Redesigning a minibinder against SarZ, one variant at a time

The target is the HTH-type transcriptional regulator SarZ from Prevotella aurantiaca.

Target sequence: MANDALLLDNQFCFRFYTVSRLIVKHYQPYLTKLGITYPQYLVLLVLWEQNDMPVNDIAKRLYLETNTVTPILQRMEKQKIIVRKKDKQDHRKVIVSLTAHGEELERLAKDIPSAMANTVSEDVKQHFINCNAEAKKLLDRMIAELL

Starting binder, a 94-residue minibinder: GEAALSRILKQFLAVGESFHDLALAHPNDSELRRGALAEGDDLYDLAEVVQAKGVLTDEDRATLYEAMNAFDMAIMTFPPSPDDEDPDARLARQ

Structure prediction before any mutation:
Amino acid sequence: MANDALLLDNQFCFRFYTVSRLIVKHYQPYLTKLGITYPQYLVLLVLWEQNDMPVNDIAKRLYLETNTVTPILQRMEKQKIIVRKKDKQDHRKVIVSLTAHGEELERLAKDIPSAMANTVSEDVKQHFINCNAEAKKLLDRMIAELL
Amino acid sequence: GEAALSRILKQFLAVGESFHDLALAHPNDSELRRGALAEGDDLYDLAEVVQAKGVLTDEDRATLYEAMNAFDMAIMTFPPSPDDEDPDARLARQ
């Protein structure tokens, strides 16, 4: 008999990995139309909440290292979605700001959350709504433990 | 048009180069290095095909964005070496 702890169906972490991978796949048709990747979309979510943000703070908000975020920002700058400038008061900081195109992308993206919600059945949506606050607490706690 | 085709071709080459740079950032991970070099080379080959046919299809655009997304997702798992200086930090010191 196989060891039950090693059966794939018993792998809790495999479920998180699988859901994460599938969620990114379902974003792709919507984000492709906007000309952005999913990690670029995450950066935009941060900047749409607060523009003119240091690179290091964007990385912190996304639980990423600065050297991971920098190549993403470099391509966004070449795509004219953002600009990067040294902070006038602290030249060690590089500030990321949305261009007019980056601001317009927010308007174009506004329906993506509802489109993503419609990828699952109404029963699944309702269950998620009912458990959302507790699910967020659990996931935030796990993120804090694994950092 | 022709301007749109030129921009997309530059993006194919730029993403291909990004995959080659990722391979260089991980010299001791032979599987990642081989895979990243293969992805980059495939994008260079596709850019040649697109340039030769002179038209840009929806499939070509989808391939480009899939590659861009794959690269951005890969560096969230396999970041550049922690010992590499942040280019923005180096620029700020100058």
């Amino acid at each position: 008999m196989a060891n039950d702890a090693l059966l794939l169906d018993n792998q809790f972490c495999f479920r998180f990995y699988t859901v994460s991978r599938l969620i990114v796949k379902h974003y792709q048709p919507y984000l492709t139309k906007l000309g952005i990747t999913y990690p670029q979309y995450l950066v935009l979510l941060v900047l749409w909440e607060q523009n003119d943000m240091p690179v290091n703070d964007i990385a912190k908000r996304l639980y990423l290292e600065t050297n991971t975020v920098t190549p993403i920002l470099q391509r966004m700058e070449k795509q004219k979605i953002i600009v990067r400038k040294k902070d006038k008061q602290d030249h060690r900081k590089v500030i990321v700001s949305l261009t007019a195109h980056g601001e317009e992308l927010e308007r174009l993206a506004k329906d993506i959350p509802s489109a993503m919600a419609n990828t699952v059945s109404e029963d699944v949506k309702q269950h998620f709504i009912n458990c959302n606050a507790e699910a967020k607490k659990l996931l935030d706690r796990m993120i804090a433990e694994l950092l | 048009g022709e301007a749109a085709l030129s921009r997309i071709l530059k993006q194919f080459l730029a993403v291909g180069e990004s995959f080659h740079d990722l391979a260089l950032a991980h010299p001791n991970d032979s599987e990642l290095r081989r895979g990243a070099l293969a992805e980059g080379d495939d994008l260079y080959d596709l850019a040649e095909v697109v340039q030769a046919k002179g038209v840009l299809t929806d499939e070509d655009r989808a391939t480009l964005y899939e590659a861009m997304n794959a690269f951005d997702m890969a560096i969230m798992t396999f970041p550049p070496s922690p010992d590499d200086e942040d280019p923005d930090a180096r620029l700020a010191r100058q």

Every verdict on binding below comes from a computed prediction of the interface, and the structures are models too; nothing here was measured.

The first variant makes three changes to the starting design, which is the first parent: F19->Y in helix 1, T57->N in a loop and E66->Q in helix 3. It underperforms the parent in silico. In the parent, F19 and T57 have no steady contact with the target, and E66 only grazes the target's Q28. The variant has no reliably modelled interface, so its new contacts can't be read. The old ones are too slight to explain the fall, and the parent is kept.

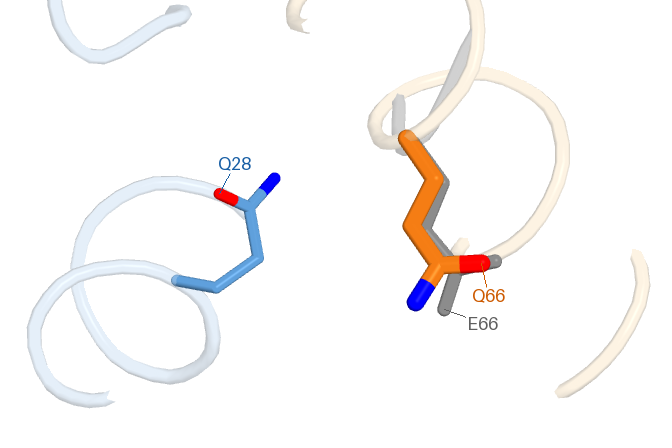
Close-up of the binder change E66->Q near the target's Q28, with the old side chain gray, the new one orange and the target blue. Throughout, dashed lines are the polar contacts of just the one model drawn; the text goes by what most predictions agree on, which may be fewer bonds.

Next come three changes in helix 3: E66->D, F71->W and I75->V. Predicted affinity falls far below the parent's, which stays in place. I75 packs on the target's T68, P71 and I72, and its backbone hydrogen-bonds to T68; F71 lightly touches P71 and R75. None of this can be traced in the variant, whose placement is uncertain. Valine is smaller than isoleucine, so it may fill the greasy contact less well, but three changes came together and none can be singled out.

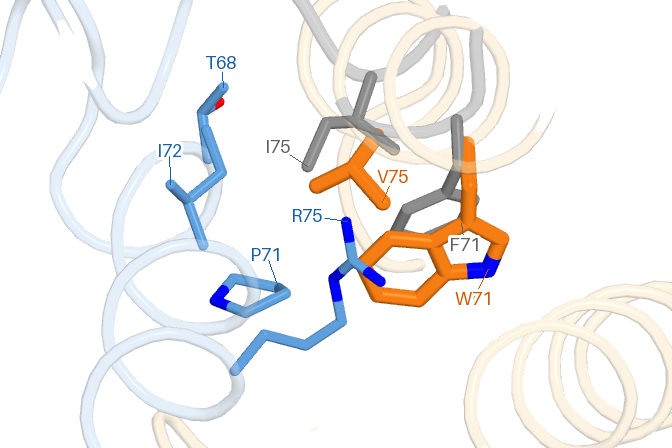
Close-up of the binder changes I75->V and F71->W, with the target's T68, P71, I72 and R75.

Another variant combines L32->A in helix 2, T57->D in a loop and M73->E in helix 3. The modelled interface deteriorates sharply, and the parent is unchanged. L32 and T57 don't steadily touch the target, whereas M73 packs on the target's V24 and P39. A likely reason is that glutamate brings a negative charge to a spot where a greasy side chain had been resting on two nonpolar residues. The loss of L32's bulk could also matter, perhaps within the binder itself.

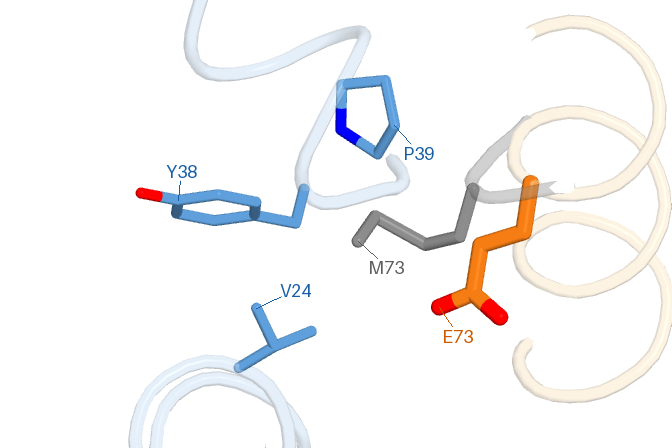
Close-up of the binder change M73->E, with the target's V24, Y38 and P39.

Then three helix 3 residues change together: Y65->Q, M68->V and F71->Q. This variant greatly underperforms the parent in silico and is set aside. Y65 packs on the target's T32 and G35, M68 on R75, and F71 brushes P71 and R75. The replacements remove two aromatic rings and shorten a long side chain, which probably leaves less surface to pack, though the model gives no trustworthy view of what replaces it.

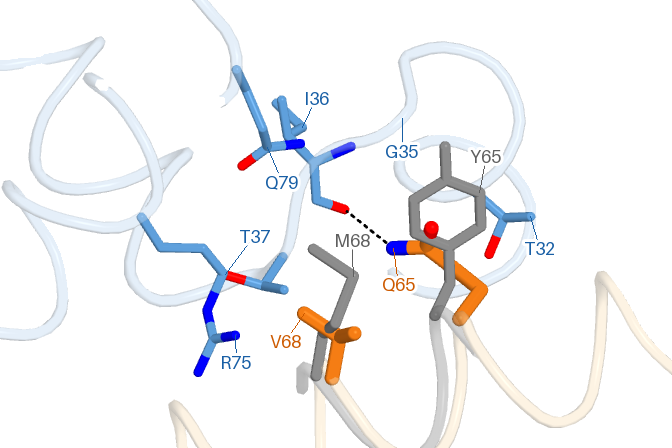
Close-up of the binder changes Y65->Q and M68->V, with the target's T32, G35, I36, T37, R75 and Q79.

F19->Y and E66->Q return as a pair, this time without a change at T57. Predicted affinity is again lower than the parent's, so the starting design carries on. The T57 change is therefore not needed for a fall. Still, F19 makes no steady contact and E66 only a faint one with the target's Q28, so the contacts don't say which of the pair is responsible.

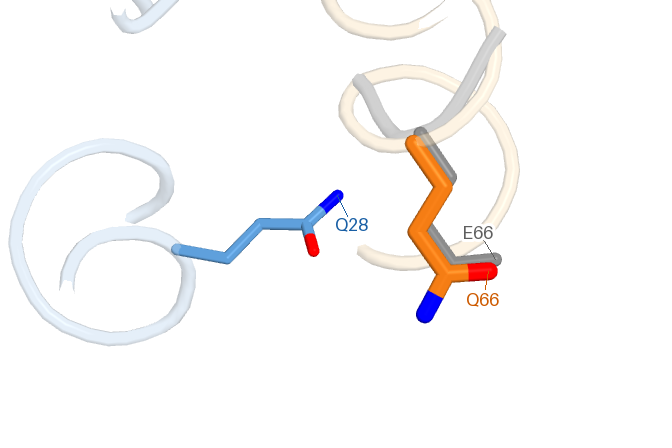
Close-up of the binder change E66->Q, with the target's Q28.

The following variant carries Y65->E and M68->E in helix 3, plus P80->Q in the loop after it. Its predicted affinity is much lower, and the parent holds. Here Y65 loses its ring, M68 its greasy chain against the target's R75, and P80 its packing on the target's N67. A glutamate near R75 might look attractive on charge alone, yet the variant has no dependable pose in which to see such a pairing. The loss of nonpolar surface may outweigh it.

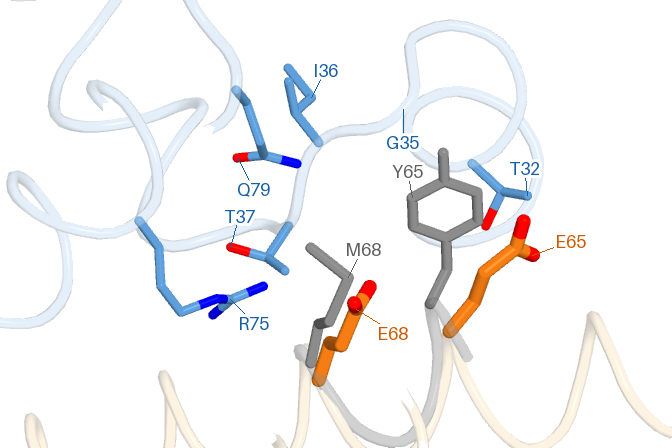
Close-up of the binder changes Y65->E and M68->E, with the target's T32, G35, I36, T37, R75 and Q79.

H26->F, in a loop, is now paired with E66->Q. The variant underperforms the parent in silico, and the parent remains. H26 has no steady contact with the target, and E66 has only its light touch on Q28. The E66 change has now appeared in three weaker variants, each time with company, so suspicion is fair but proof is lacking. The contacts offer no explanation.

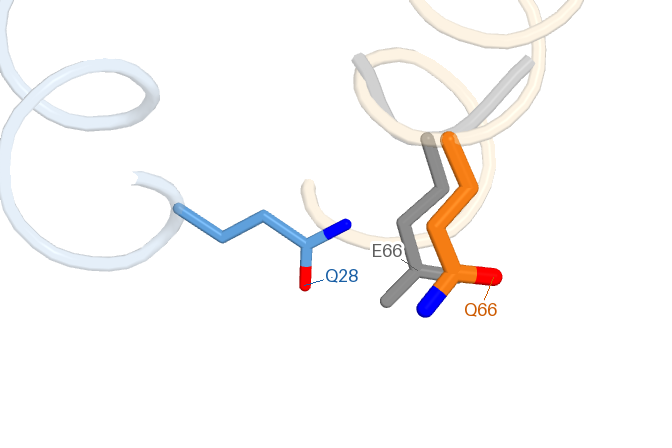
Close-up of the binder change E66->Q, with the target's Q28, in the variant that also carries H26->F.

I75->V is tried again, this time with Q94->I near the chain's end. The modelled interface is far worse than the parent's, which is retained. Q94 has no steady target contact, while I75 packs on the target's T68, P71 and I72. That makes the smaller side chain at 75 the likelier culprit, in line with the earlier variant that carried it, although Q94->I hasn't been tested alone.

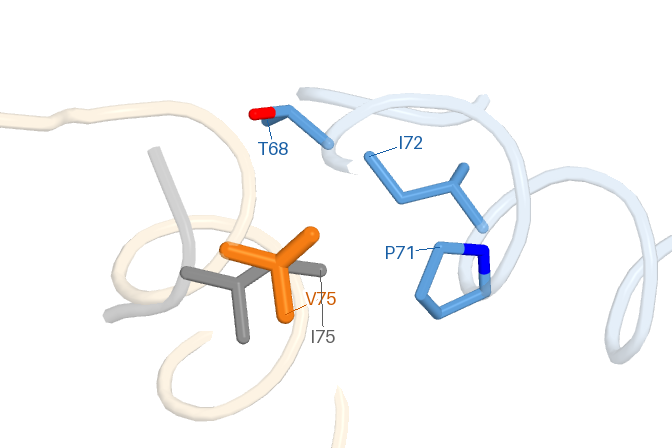
Close-up of the binder change I75->V, with the target's T68, P71 and I72.

The next combination is S18->A in helix 1, E39->V in helix 2 and E66->Q in helix 3. It outperforms the parent by a wide margin in silico and becomes the new parent. S18 had no steady contact; A18 now lightly touches the target's R75 and K78. V39 is as far from the target as E39 was, and Q66 keeps the faint touch on Q28. The clearer gains are nearby in helix 1, where A14 packs on K78 and V15 on R75 and Q79, while the backbone hydrogen bond from S81 to N67 disappears. Helix 1 seems to settle closer to the target, perhaps helped by the small, nonpolar A18, but the three changes can't be separated. Q66 is evidently compatible with a strong prediction in this setting.

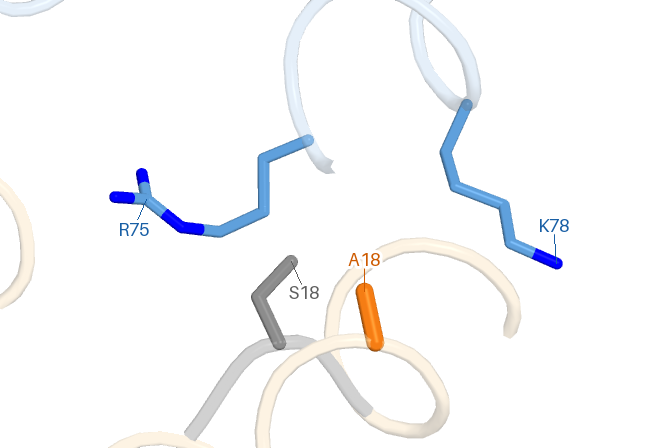
Close-up of the binder change S18->A, with the old binder laid onto the new pose and the target's R75 and K78 shown.

From this new parent, a variant takes Q11->L and L22->E in helix 1 and Y65->F in helix 3. Predicted affinity drops steeply, and the new parent stands. Unusually for a weaker variant, its contacts can be read. L11 still packs on the target's Q79 and E22 on P71. F65 keeps the packing on T32, G35 and I36 but loses the side-chain hydrogen bond to the backbone of G35, as expected when tyrosine's hydroxyl is removed. Contacts from A14 to K78 and V15 to R75 also go, as does I75's backbone hydrogen bond to T68; new packing from F71 on R75 and D88 on V55 doesn't make up for them. Losing the hydroxyl probably costs something, but the charge placed at L22 may too.

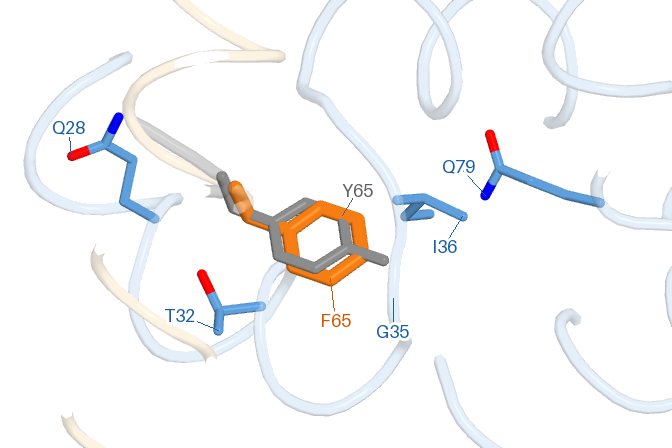
Close-up of the binder change Y65->F, with the target's Q28, T32, G35, I36 and Q79.

F19->L in helix 1 comes together with M73->R in helix 3. The result is a far lower predicted affinity, and the parent is kept. F19 now packs on the target's R75, and M73 still packs on V24 and P39; neither contact can be placed with confidence in the variant. M73 has now been replaced by either charge, with a large fall each time, which fits a nonpolar site. Leucine at 19 also gives up an aromatic ring beside an arginine.

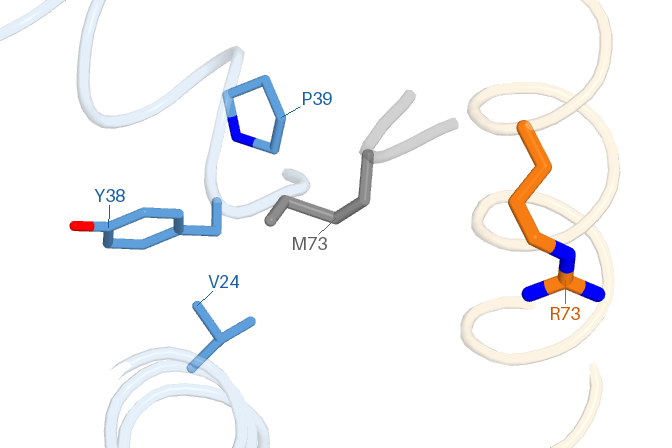
Close-up of the binder change M73->R, with the variant laid onto the earlier design's pose and the target's V24, Y38 and P39 shown.

Three changes then fall at and just after the end of helix 3: D72->N, M76->Q and P79->V. The modelled interface deteriorates badly, leaving the parent in place. D72 forms a salt bridge with the target's R75 and a hydrogen bond to T37; M76 packs on P39, L64 and T68; P79 packs on E65. Asparagine is polar but uncharged, so it can't keep the salt bridge, and glutamine is a poorer match for M76's greasy surroundings. Either could contribute.

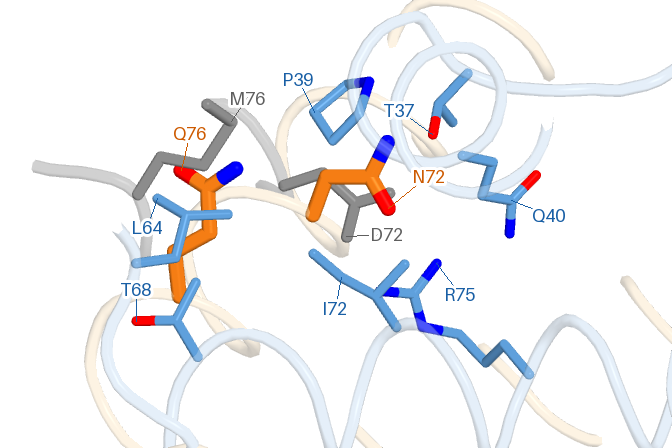
Close-up of the binder changes D72->N and M76->Q, with the variant laid onto the earlier design's pose and the target's T37, P39, Q40, L64, T68, I72 and R75 shown.

M76->Q appears again, now with A14->G in helix 1 and I75->T in helix 3. The variant falls far short of the parent in silico and isn't carried forward. A14 packs on the target's K78, I75 on T68, P71 and I72, and M76 on P39, L64 and T68. All three changes trim nonpolar surface or make it more polar, a plausible common cause, but their shares are unknown.

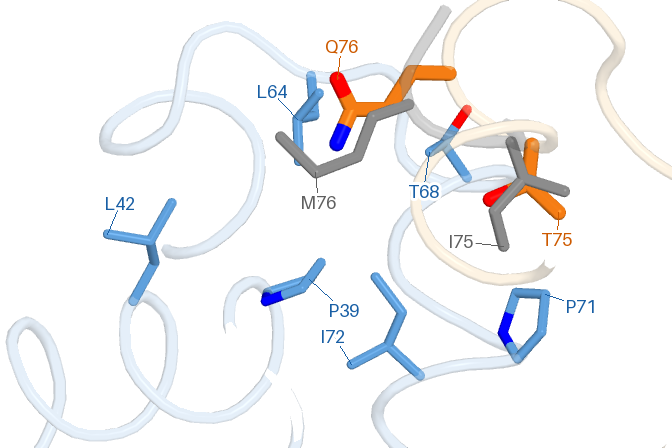
Close-up of the binder changes M76->Q and I75->T, with the target's P39, L42, L64, T68, P71 and I72.

A14->S, Y65->H and D72->L make up the next variant. Predicted affinity is again much lower, and the parent persists. Y65 packs on the target's T32, G35 and I36 and hydrogen-bonds to G35's backbone, while D72 pairs with R75 and T37. Histidine is still a ring but not a tyrosine, and leucine can offer neither charge nor hydrogen bond, so the loss of D72's polar contacts is a reasonable suspect.

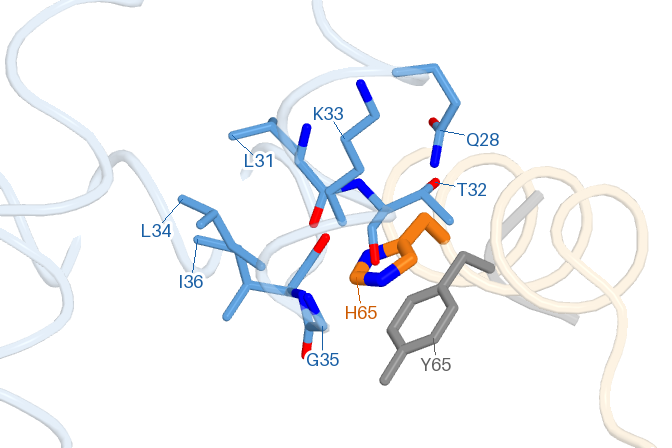
Close-up of the binder change Y65->H, with the variant laid onto the earlier design's pose and the target's Q28, L31, T32, K33, L34, G35 and I36 shown.

D72->L is then tested beside A18->D in helix 1. This variant greatly underperforms the parent, which continues unchanged. A18 only skims the target's R75 and K78, so an aspartate there might seem well placed for charge pairing, but no such contact can be confirmed. Meanwhile, D72's salt bridge with R75 can't survive a change to leucine, which probably weighs more.

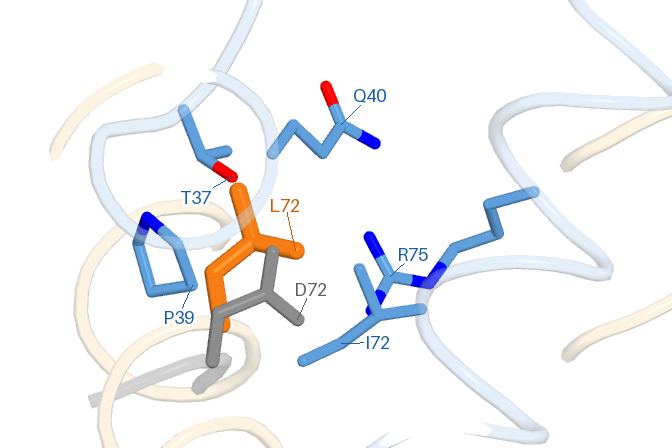
Close-up of the binder change D72->L, with the variant laid onto the earlier design's pose and the target's T37, P39, Q40, I72 and R75 shown.

F19->Y comes back in the newer parent, paired with D42->E in helix 2. Here the variant outperforms the parent in silico and takes its place. Y19 keeps F19's packing on the target's R75 and adds a hydrogen bond to it, which the extra hydroxyl makes possible. Q11 also gains a hydrogen bond to the backbone of Q79, and F71 now packs on R75. Residue 42 has no steady target contact before or after, so Y19 is the more natural explanation, though not an isolated one. The same change accompanied weaker predictions in the starting design, where F19 had no steady contact to build on.

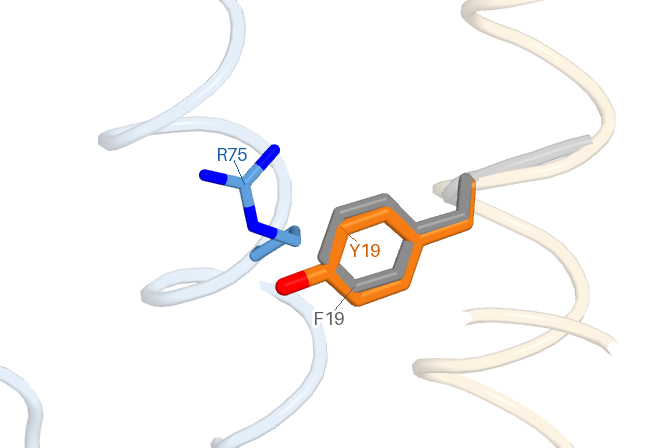
Close-up of the binder change F19->Y, with the target's R75.

Another variant of this newest parent carries A47->S in helix 2 and G54->D in a loop. Predicted affinity falls heavily, and the parent is retained. Neither position steadily touches the target, before or after. The one recorded loss is the backbone hydrogen bond from Y65 to the target's Q28, which seems too small to account for the whole drop. An effect on the binder's own fold is possible, but the contacts don't show it.

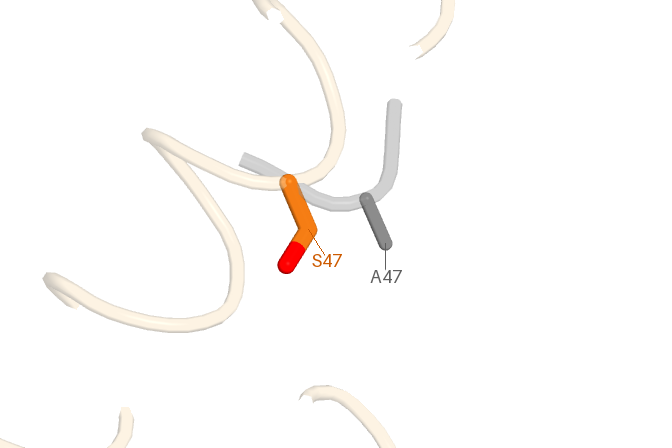
Close-up of the binder change A47->S, where no target residue is close enough to be drawn.

The best design overall is therefore the one with S18->A, F19->Y, E39->V, D42->E and E66->Q, and its predicted affinity is far higher than the starting design's.

Final design: GEAALSRILKQFLAVGEAYHDLALAHPNDSELRRGALAVGDELYDLAEVVQAKGVLTDEDRATLYQAMNAFDMAIMTFPPSPDDEDPDARLARQ

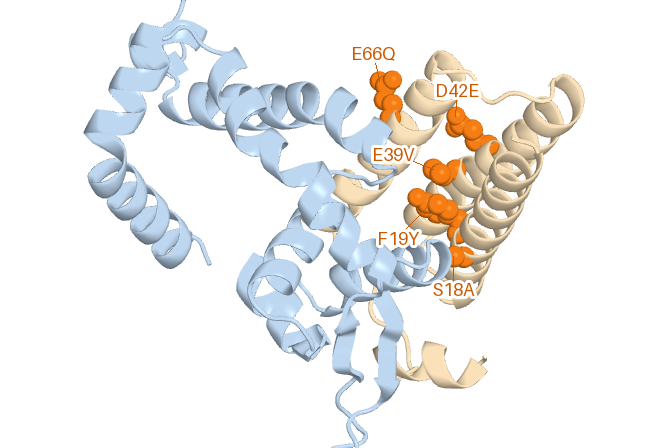
The whole final complex, with the target pale blue, the binder pale orange and the side chains that differ from the start shown as orange spheres.

What the predictions favor for this target is a binder whose helix 3 carries most of the interface, with helix 1 beside it. Position 65 favors tyrosine, which offers both a ring to pack on T32, G35 and I36 and a hydroxyl for G35's backbone; Q, E, F and H all came with large falls, always alongside other changes. Position 72 favors aspartate, facing R75 and T37; neither N nor L held up in its variants. Positions 73, 75 and 76 favor sizeable nonpolar side chains, against V24 and P39, against T68 and I72, and against P39, L64 and T68. Charge at 73, a smaller residue at 75 and glutamine at 76 are best avoided, with I75->V the most nearly isolated case. N69, which packs on T37 and hydrogen-bonds to Y38's backbone, was never varied, so keeping it is simply prudent.

On helix 1, the predictions favor small, nonpolar residues at 14 and 18, near K78 and R75, and tyrosine at 19 once that helix sits close to R75. A change away from the interface isn't automatically safe, as the pair at 47 and 54 shows. Since most changes were tried in groups, these are leanings rather than rules, and whether any of these designs binds remains unknown.